Side-chain replacements in a nanobody designed against an Algoriphagus protein

The target was a carboxypeptidase-like regulatory domain-containing protein from Algoriphagus.

Target sequence: MDKPTATPIVRGQIINKDASPIIGATVIVEGTTTGTVSDANGFFELDLSLFTKKGVTLMLHYIGKETKSVDLKIIDLPKSLGQIKLKDALLK

Starting nanobody, numbered sequentially along the chain: QVQLVESGGGLVQVGGSLRLSCVVSGSISSINAMGWYRQAPGKRREMVADIMSPNGAFYAGSVKGRFTISRDNAKKTSYLQMNNVKPEDTGVYYCRLEGDSDYWGQGTQVTVSS

Computed backbone of the complex, before any changes:
């Protein structure tokens, strides 16, 4: 079972404004339990092959940061989102 | 306007090596991620490799260990070193500027012959 097909994988690196990696940020498909966490270098990979819709929204979350959403079209995958900066949440 | 120009394609024997280059030109504020994709006749375009940072290179399972992606940010250039090529590596190879942008090159043909 090794014939190549285009697997709809999305990749990215989650970073602070100063470009340092954010470790353990969650990346979840909105409205589902499908997700992953960023690794020691801030990288994540998420396989979206089980999704039949034309698009999904990723929710990127880390404590102390503004949650970020990223809209994806499945037809554009596989794709790297590159480096994704999370902004500090406002303190009150 | 941003343009991506691939070079280095051609005919290569099974087990041989080939190096592809992609130069980004034009007005662009930043380069986030660069990728290489390929399409064989009658097949969907597939990811071969991409690189987001010096430590952020990723590969399709079918090329892992044989292909190496790299980039030279000063030259706005991405490279794909293809070693130990196989017949299934035949196809048109496209450079992609991705991340916070989405630009494609015109493609360069790679043909692996026995």
């Amino acid at each position: 079972m090794d014939k190549p097909t285009a697997t709809p994988i999305v990749r990215g690196q989650i970073i602070n404004k100063d470009a340092s990696p954010i470790i353990g940020a969650t990346v979840i498909v909105e409205g589902t339990t499908t997700g992953t966490v960023s690794d020691a270098n801030g990288f994540f990979e998420l396989d979206l092959s089980l999704f039949t819709k034309k698009g999904v929204t990723l929710m990127l979350h880390y404590i102390g940061k503004e949650t970020k959403s990223v809209d994806l079209k499945i037809i554009d995958l596989p794709k790297s989102l590159g480096q994704i900066k999370l902004k500090d949440a406002l303190l009150k | 306007q941003v343009q991506l120009v691939e070079s280095g394609g051609g005919l290569v024997q099974v087990g041989g090596s080939l190096r592809l280059s992609c130069v980004v030109s034009g007005s662009i504020s930043s380069i986030n991620a660069m990728g290489w994709y390929r399409q064989a006749p009658g097949k969907r375009r597939e990811m071969v490799a991409d690189i987001m940072s010096p430590n952020g290179a990723f590969y399709a399972g079918s090329v892992k260990g044989r292909f190496t992606i790299s980039r030279d940010n000063a030259k706005k250039t991405s490279y794909l070193q293809m070693n130990n090529v196989k017949p299934e590596d035949t196809g048109v190879y496209y450079c992609r500027l991705e991340g916070d942008s989405d630009y494609w090159g015109q493609g360069t043909q790679v043909t692996v012959s026995s």

All structures and changes in binding described here were predicted by computation, and none was measured.

1. The first mutant, G99→H with S101→V, was a far poorer predicted binder than the starting design. In the binder's CDR3, G99 had formed a backbone-to-backbone hydrogen bond with target S80, and S101 had grazed target K79. The mutant could not be placed reliably on the target. Glycine permits backbone shapes that histidine resists, which may have mattered, but the two replacements were not separated. The starting design remained the running best.

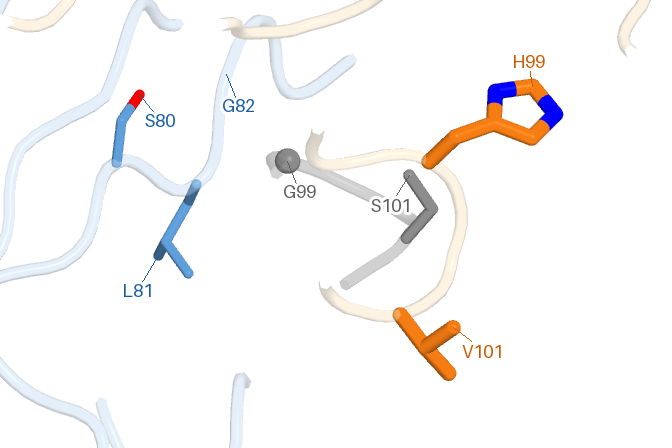
G99→H and S101→V laid onto the earlier design's pose near target S80, L81 and G82, with old side chains gray, new ones orange and target residues blue. Here and below, any dashes link polar atoms that lie close in one sampled model; the text follows the consensus of the predictions, so the two can differ.

2. Combining A33→V, S53→G and E98→D also gave a much poorer predicted binder. Binder E98 had rested against target S80, while A33 in CDR1 lay at the fringe of target S80 and G82, and S53 in CDR2 brushed target Q13, F43 and Q83. With no dependable model of the new complex, the loss could not be traced to any one replacement.

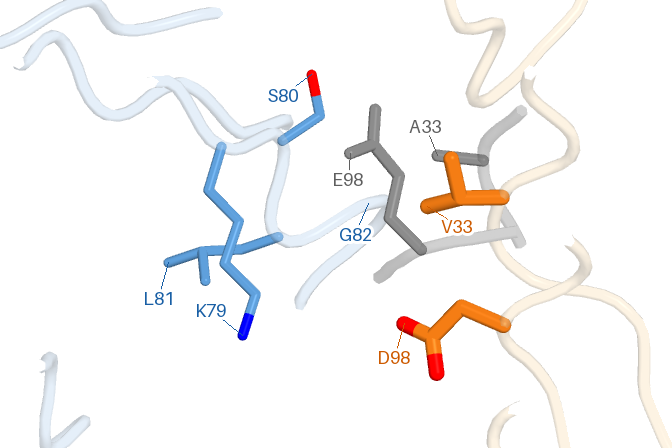
A33→V and E98→D beside target K79, S80, L81 and G82.

3. A57→I, E98→D and D102→S together made a better predicted binder. The shorter D98 in CDR3 lay against target K79 and S80 and hydrogen-bonded to the S80 backbone, whereas glutamate had only packed against S80. Binder D102 had formed a salt bridge with target K79 but sat near the like charge of target D76; serine gave up both, keeping a light touch on K79. In CDR2, I57 just reached target F43, which alanine had not. Binder R96 also moved away from the positive target K79. Relief of repulsion and a closer fit along the target loop may both have helped, and all three replacements entered the running best.

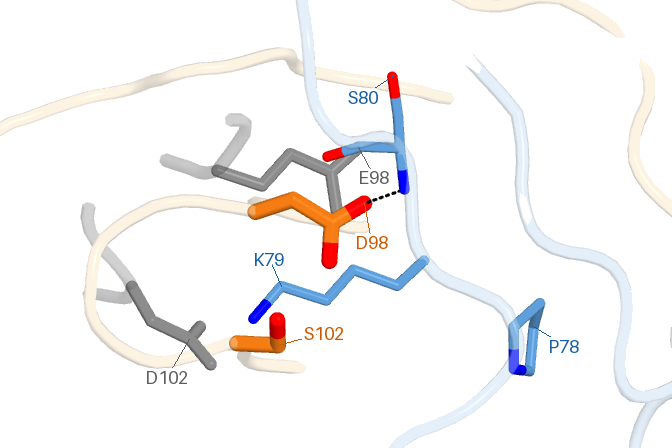
E98→D and D102→S beside target P78, K79 and S80.

4. R96→F alone produced a far poorer predicted binder than the running best. The CDR3 arginine had hydrogen-bonded to the backbone of target D76 and P78, while phenylalanine only skimmed target P78 and S80. Binder Y37 and D50 lost their contacts with target R11, and a new salt bridge between binder D98 and target K79 did not compensate. Exposed backbone carbonyls suit a hydrogen-bond donor, which a phenyl ring cannot supply.

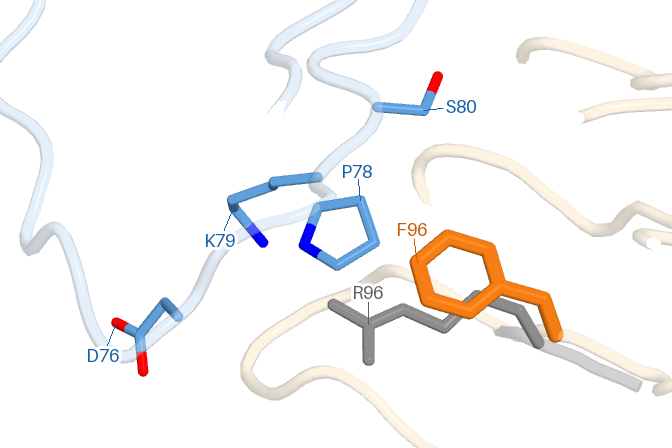
R96→F beside target D76, P78, K79 and S80.

5. The mutant carrying M52→I, N55→K and D98→E was a much poorer predicted binder. Binder M52 in CDR2 had spread across target R11, G12, Q13, F43 and G82, with N55 lightly touching target Q13 and D98 holding the target loop at K79 and S80. No trustworthy binding position emerged. A branched isoleucine might fit that patch less readily than a flexible methionine, although the other replacements could equally have been responsible.

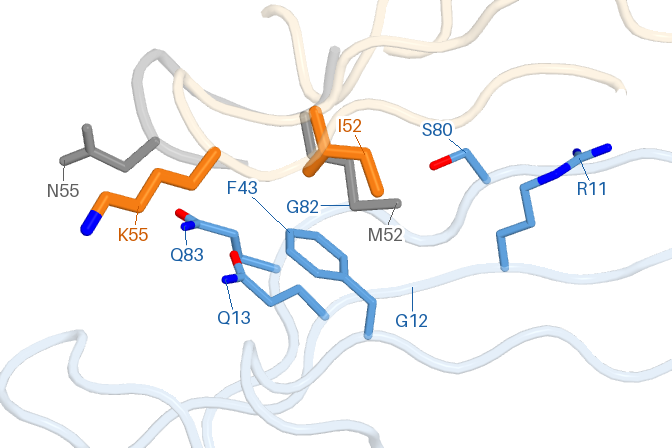
M52→I and N55→K beside target R11, G12, Q13, F43, S80, G82 and Q83.

6. A far poorer predicted binder also resulted from S53→T with D98→T. Binder S53 had packed against and hydrogen-bonded to target Q83, and D98 had bonded to the backbone of target S80. Threonine can form hydrogen bonds, but it adds a branch near the backbone at both sites and removes the charge at 98. Because the mutant's placement was uncertain, these remained only possible causes.

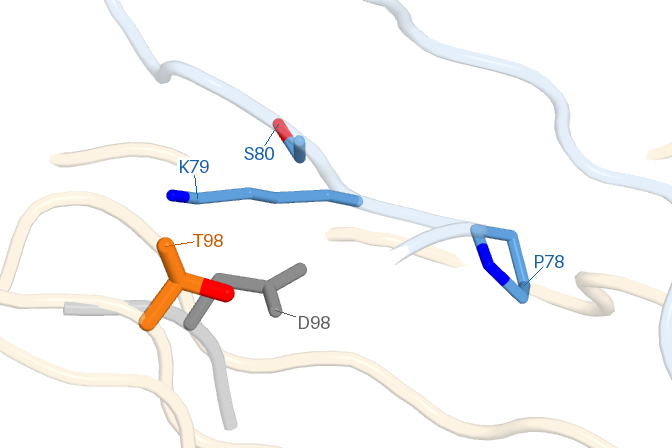
D98→T beside target P78, K79 and S80.

7. With A33→I, D98→Y and S102→A, the nanobody was again a much poorer predicted binder. Binder A33 and S102 had made only marginal contact with target S80 and K79, respectively, while D98 fitted against both. Isoleucine and tyrosine brought considerable bulk to positions facing the same short target loop. Crowding was plausible, but there was no reliable complex in which to confirm it.

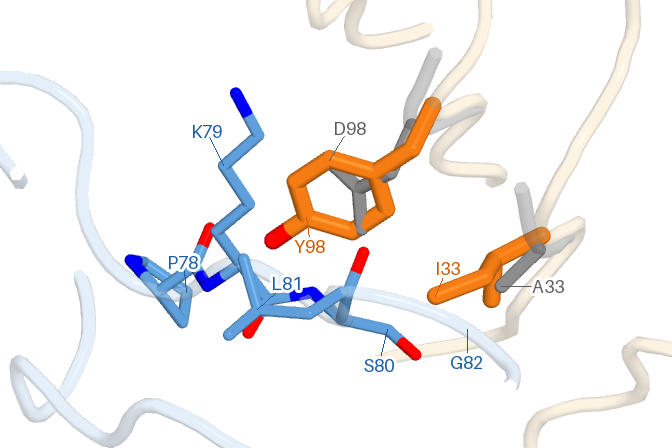
D98→Y and A33→I laid onto the earlier design's pose near target P78, K79, S80, L81 and G82.

8. Pairing I57→P with D98→E gave a far poorer predicted binder, again without a settled position on the target. Binder I57 had scarcely met target F43, but proline restricts the backbone and could have distorted CDR2. The longer glutamate may also have forfeited the bond from binder D98 to target S80. Glutamate had been compatible with a defined complex in the starting design, however, so it was not an obvious sole cause.

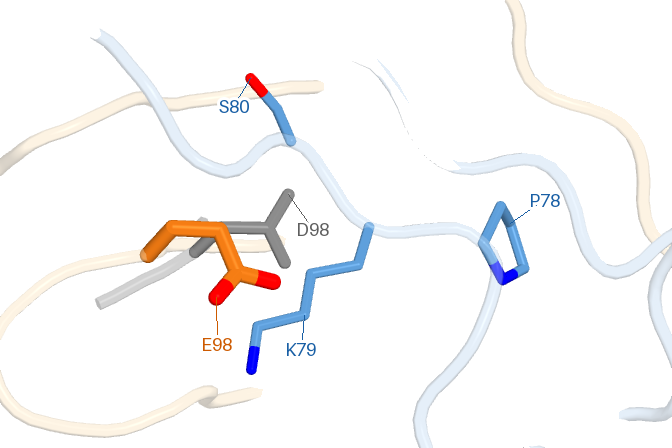
D98→E beside target P78, K79 and S80.

9. S53→Q left the nanobody about as good a predicted binder as the running best. The serine's hydrogen bond and packing with target Q83 dwindled to a glancing contact, while neighbouring binder P54 came to rest on Q83 and M52 withdrew from target Q13. These shifts may have balanced, suggesting that the serine's bond was dispensable. The replacement was not kept.

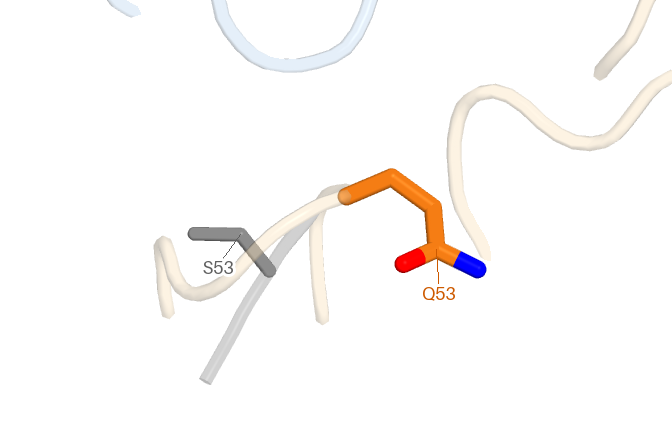
S53→Q, with the old binder laid onto the new pose and no target residue close enough to be drawn.

10. The combination of F58→L, G99→D and S102→V was neither a better nor a poorer predicted binder to any clear degree. In CDR2, leucine kept the contact of binder position 58 with target F43 but lost that with E45. Binder D99 grazed target K79 as glycine had, and V102 packed against target D76 and K79. The CDR2 backbone gained hydrogen bonds to target Q83, while binder S53 lost its earlier bond there and D98 lost its bond to target S80. Gains and losses appeared to offset each other, and the running best was unchanged.

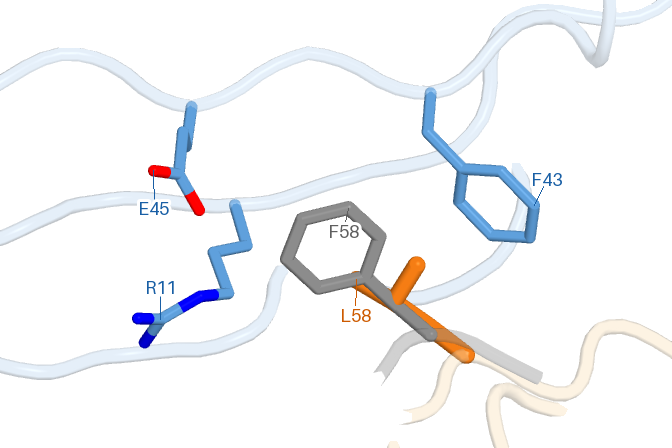
F58→L beside target R11, F43 and E45.

11. On its own, F58→W made a better predicted binder. Phenylalanine had packed against target F43 and E45, and tryptophan against F43 alone; binder Y37 and D50 also lost their contacts with target R11. The pattern of contacts therefore did not explain the gain, though the broader indole ring may have covered the aromatic F43 more effectively. W58 was carried into the running best.

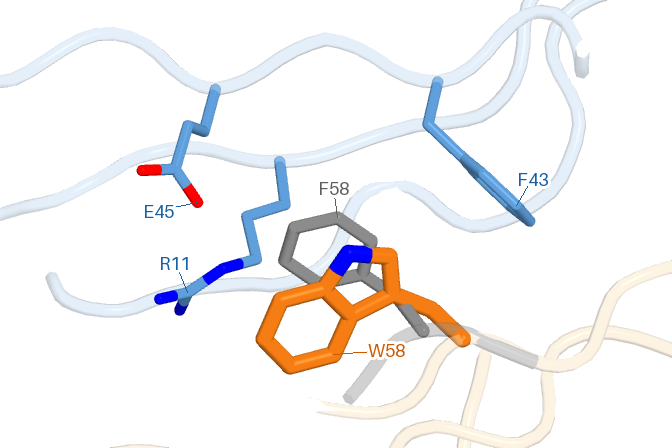
F58→W beside target R11, F43 and E45.

12. A much poorer predicted binder came from N32→I, R96→K and D98→S. Much of the interface nevertheless survived: binder I32 packed against target L81 as asparagine had, K96 kept the hydrogen bonds to the backbone of target D76 and P78, and S98 kept that to target S80. Binder S102 even gained a bond to the target D76 backbone. Packing was lost between binder position 98 and target K79, and between binder M52 and target Q13. These differences hardly accounted for so large a decline, but preserving the hydrogen-bond partners was evidently not enough.

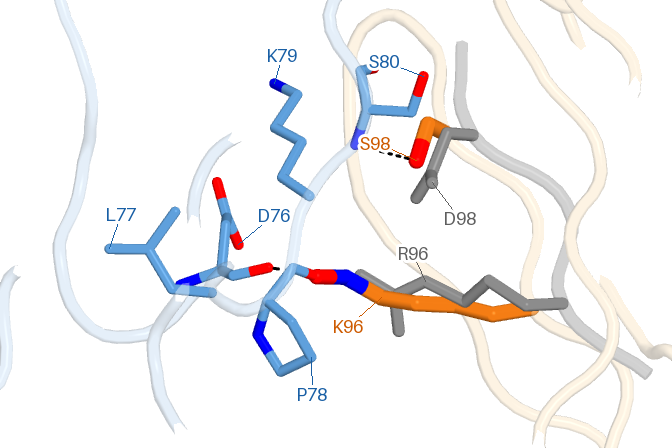
R96→K and D98→S beside target D76, L77, P78, K79 and S80.

13. D50→E with I57→Q yielded a poorer predicted binder. Both CDR2 positions kept their partners, with E50 hydrogen-bonding to target S80 and Q57 lightly touching target F43, so the contacts left the result unexplained. The longer acid may have made the same bond less comfortably, or the polar glutamine may have suited its surroundings less well than isoleucine.

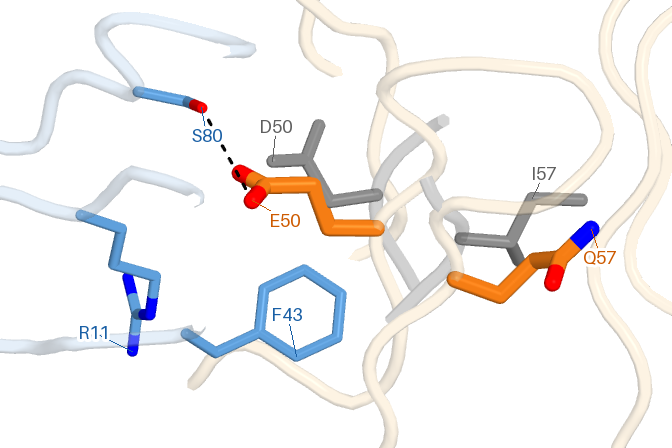
D50→E and I57→Q beside target R11, F43 and S80.

14. The single replacement S102→G made a far poorer predicted binder. Serine had only brushed target K79, and glycine had no lasting contact with the target. Elsewhere, binder framework residue R44 lost its hydrogen bond to target T7. The local loss seemed too small for the outcome; one possibility was that glycine loosened the base of CDR3 and altered how the nanobody sat.

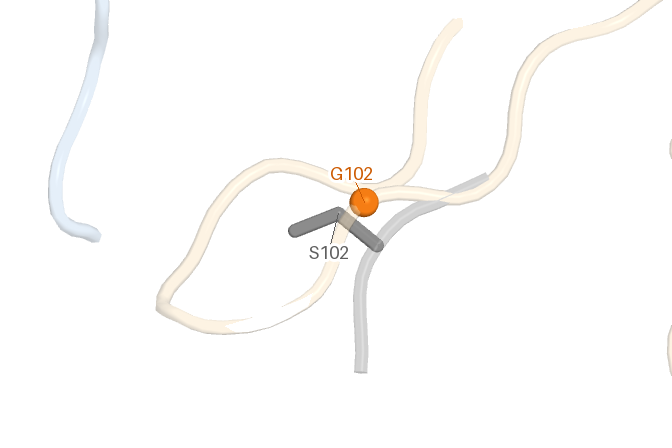
S102→G, with the old binder laid onto the new pose and no target residue close enough to be drawn.

15. Introducing N32→Y and S53→H gave a better predicted binder. In CDR1, asparagine had packed against target L81 alone, whereas tyrosine also reached K79, whose long aliphatic stem is a suitable partner for a ring. In CDR2, the serine's hydrogen bond to target Q83 gave way to a backbone-to-backbone bond from H53, and the backbone of binder G56 gained a bond to Q83. Either site could have supplied the benefit, and both replacements joined the running best.

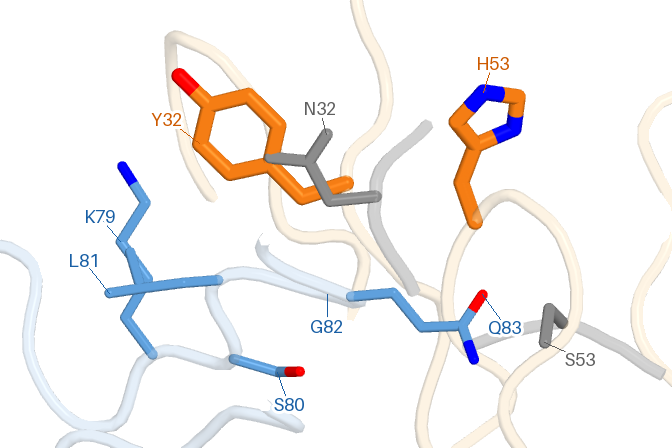
N32→Y and S53→H beside target K79, S80, L81, G82 and Q83.

16. After Y32→W, the nanobody was an essentially equivalent predicted binder. Tryptophan lay against target K79 and L81 just as tyrosine had. This suggested that either ring could cover the site, and that neither the tyrosine hydroxyl nor extra bulk offered much advantage. The running best retained Y32.

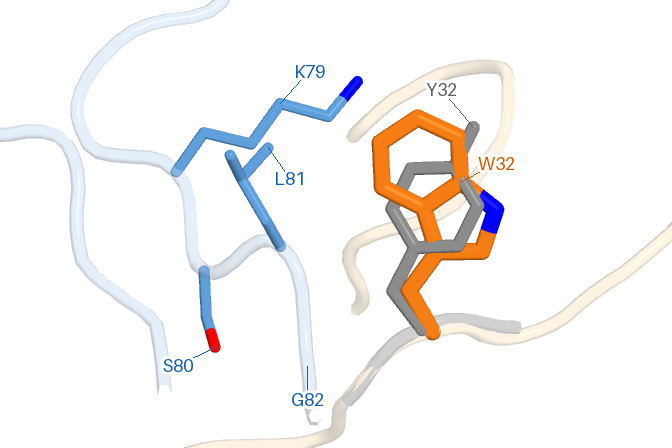
Y32→W beside target K79, S80, L81 and G82.

17. The reversion W58→F was a much poorer predicted binder. Phenylalanine still packed against target F43 and added contact with R11, but other parts of CDR2 let go: binder M52 left target Q13, and H53 and N55 lost their backbone hydrogen bonds to target Q83. The result agreed with mutant 11 and suggested that, in this design, tryptophan helped to seat the whole loop.

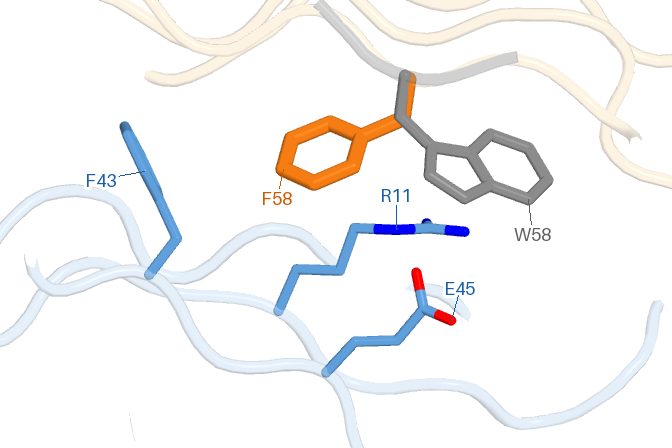
W58→F, with the old binder laid onto the new pose, beside target R11, F43 and E45.

18. Together, Y32→N, P54→T and G99→S produced a far poorer predicted binder. Binder Y32 had covered target K79 and L81, P54 had rested on target Q83, and the G99 backbone had hydrogen-bonded to target K79. The mutant had no credible docked arrangement. Losing a ring while changing the backbone preferences of two loops may have been too disruptive, though earlier designs had accommodated both N32 and a residue other than glycine at 99.

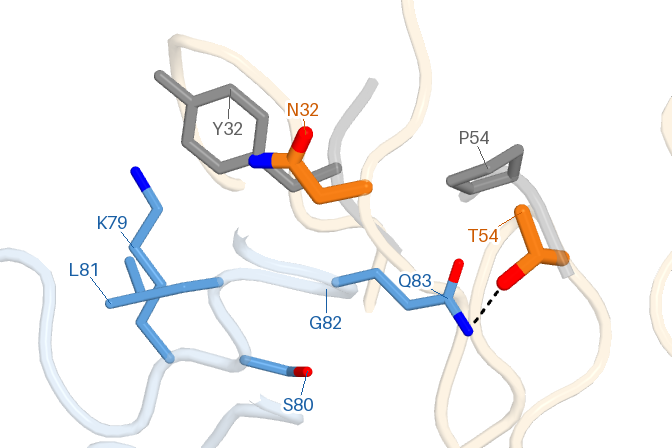
Y32→N and P54→T beside target K79, S80, L81, G82 and Q83.

19. The mutant with A33→S, H53→N and R96→L was a poorer predicted binder. Binder S33 gained a hydrogen bond to target S80, which alanine had only grazed, and N53 preserved the backbone pairing with target Q83. L96, however, merely brushed target P78, losing the arginine's bonds to the backbone of target D76 and P78. That loss was the likeliest cause in light of mutant 4, although it was not isolated here. The running best was unchanged.

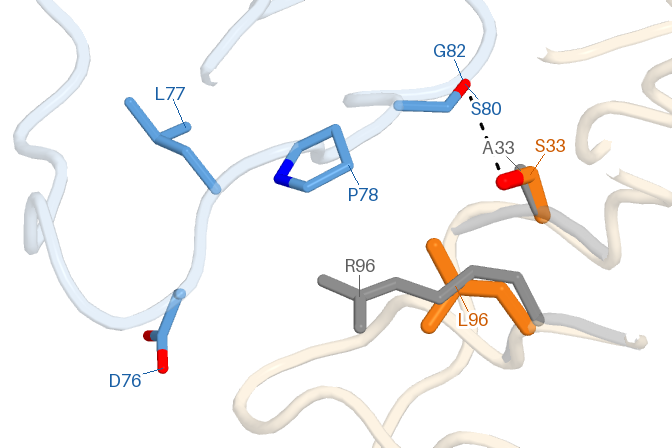
R96→L and A33→S beside target D76, L77, P78, S80 and G82.

The best design overall was mutant 15, which carried N32→Y, S53→H, A57→I, F58→W, E98→D and D102→S. It was a far better predicted binder than the starting nanobody, and its interface was modelled with confidence.

Final sequence: QVQLVESGGGLVQVGGSLRLSCVVSGSISSIYAMGWYRQAPGKRREMVADIMHPNGIWYAGSVKGRFTISRDNAKKTSYLQMNNVKPEDTGVYYCRLDGDSSYWGQGTQVTVSS

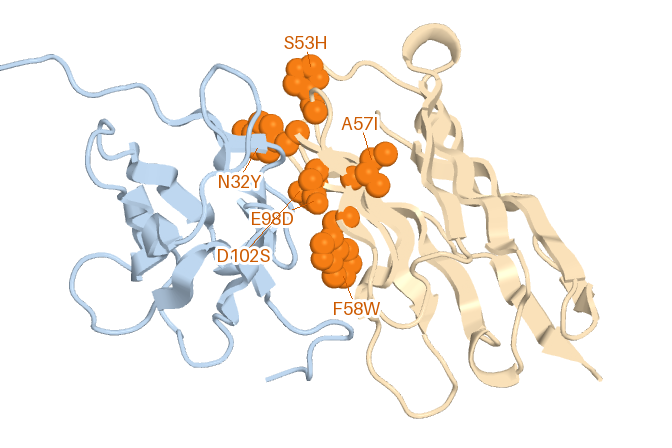
The whole final complex, with the target pale blue, the binder pale orange and the side chains that differ from the start shown as orange spheres.

Along the target segment from D76 to G82, the predictions favored well-placed polar groups flanked by aromatic packing. Binder R96 bonded to the backbone of target D76 and P78, the short acids D50 and D98 bonded to target S80, and the backbone of binder G99 bonded to target K79. Tyrosine or tryptophan at binder position 32 covered target K79 and L81. The framework contributed as well, with binder Y37 and W104 against target P78, M47 against target R11, and R44 and R45 along target P4 to T7, although none of these was varied.

On the neighbouring strands, the predictions favored tryptophan at binder position 58 against target F43, alongside M52 lying across target Q13, F43 and G82. Target Q83 was held largely by the CDR2 backbone, and binder position 53 accommodated several polar side chains. The clearest replacements to avoid, each tested alone, were phenylalanine at binder position 96 or 58 and glycine at 102. The predictions also argued for keeping D98, D50 and M52, and against branched bulk at binder position 33 or proline at 57, but that evidence came only from combined replacements and was less certain.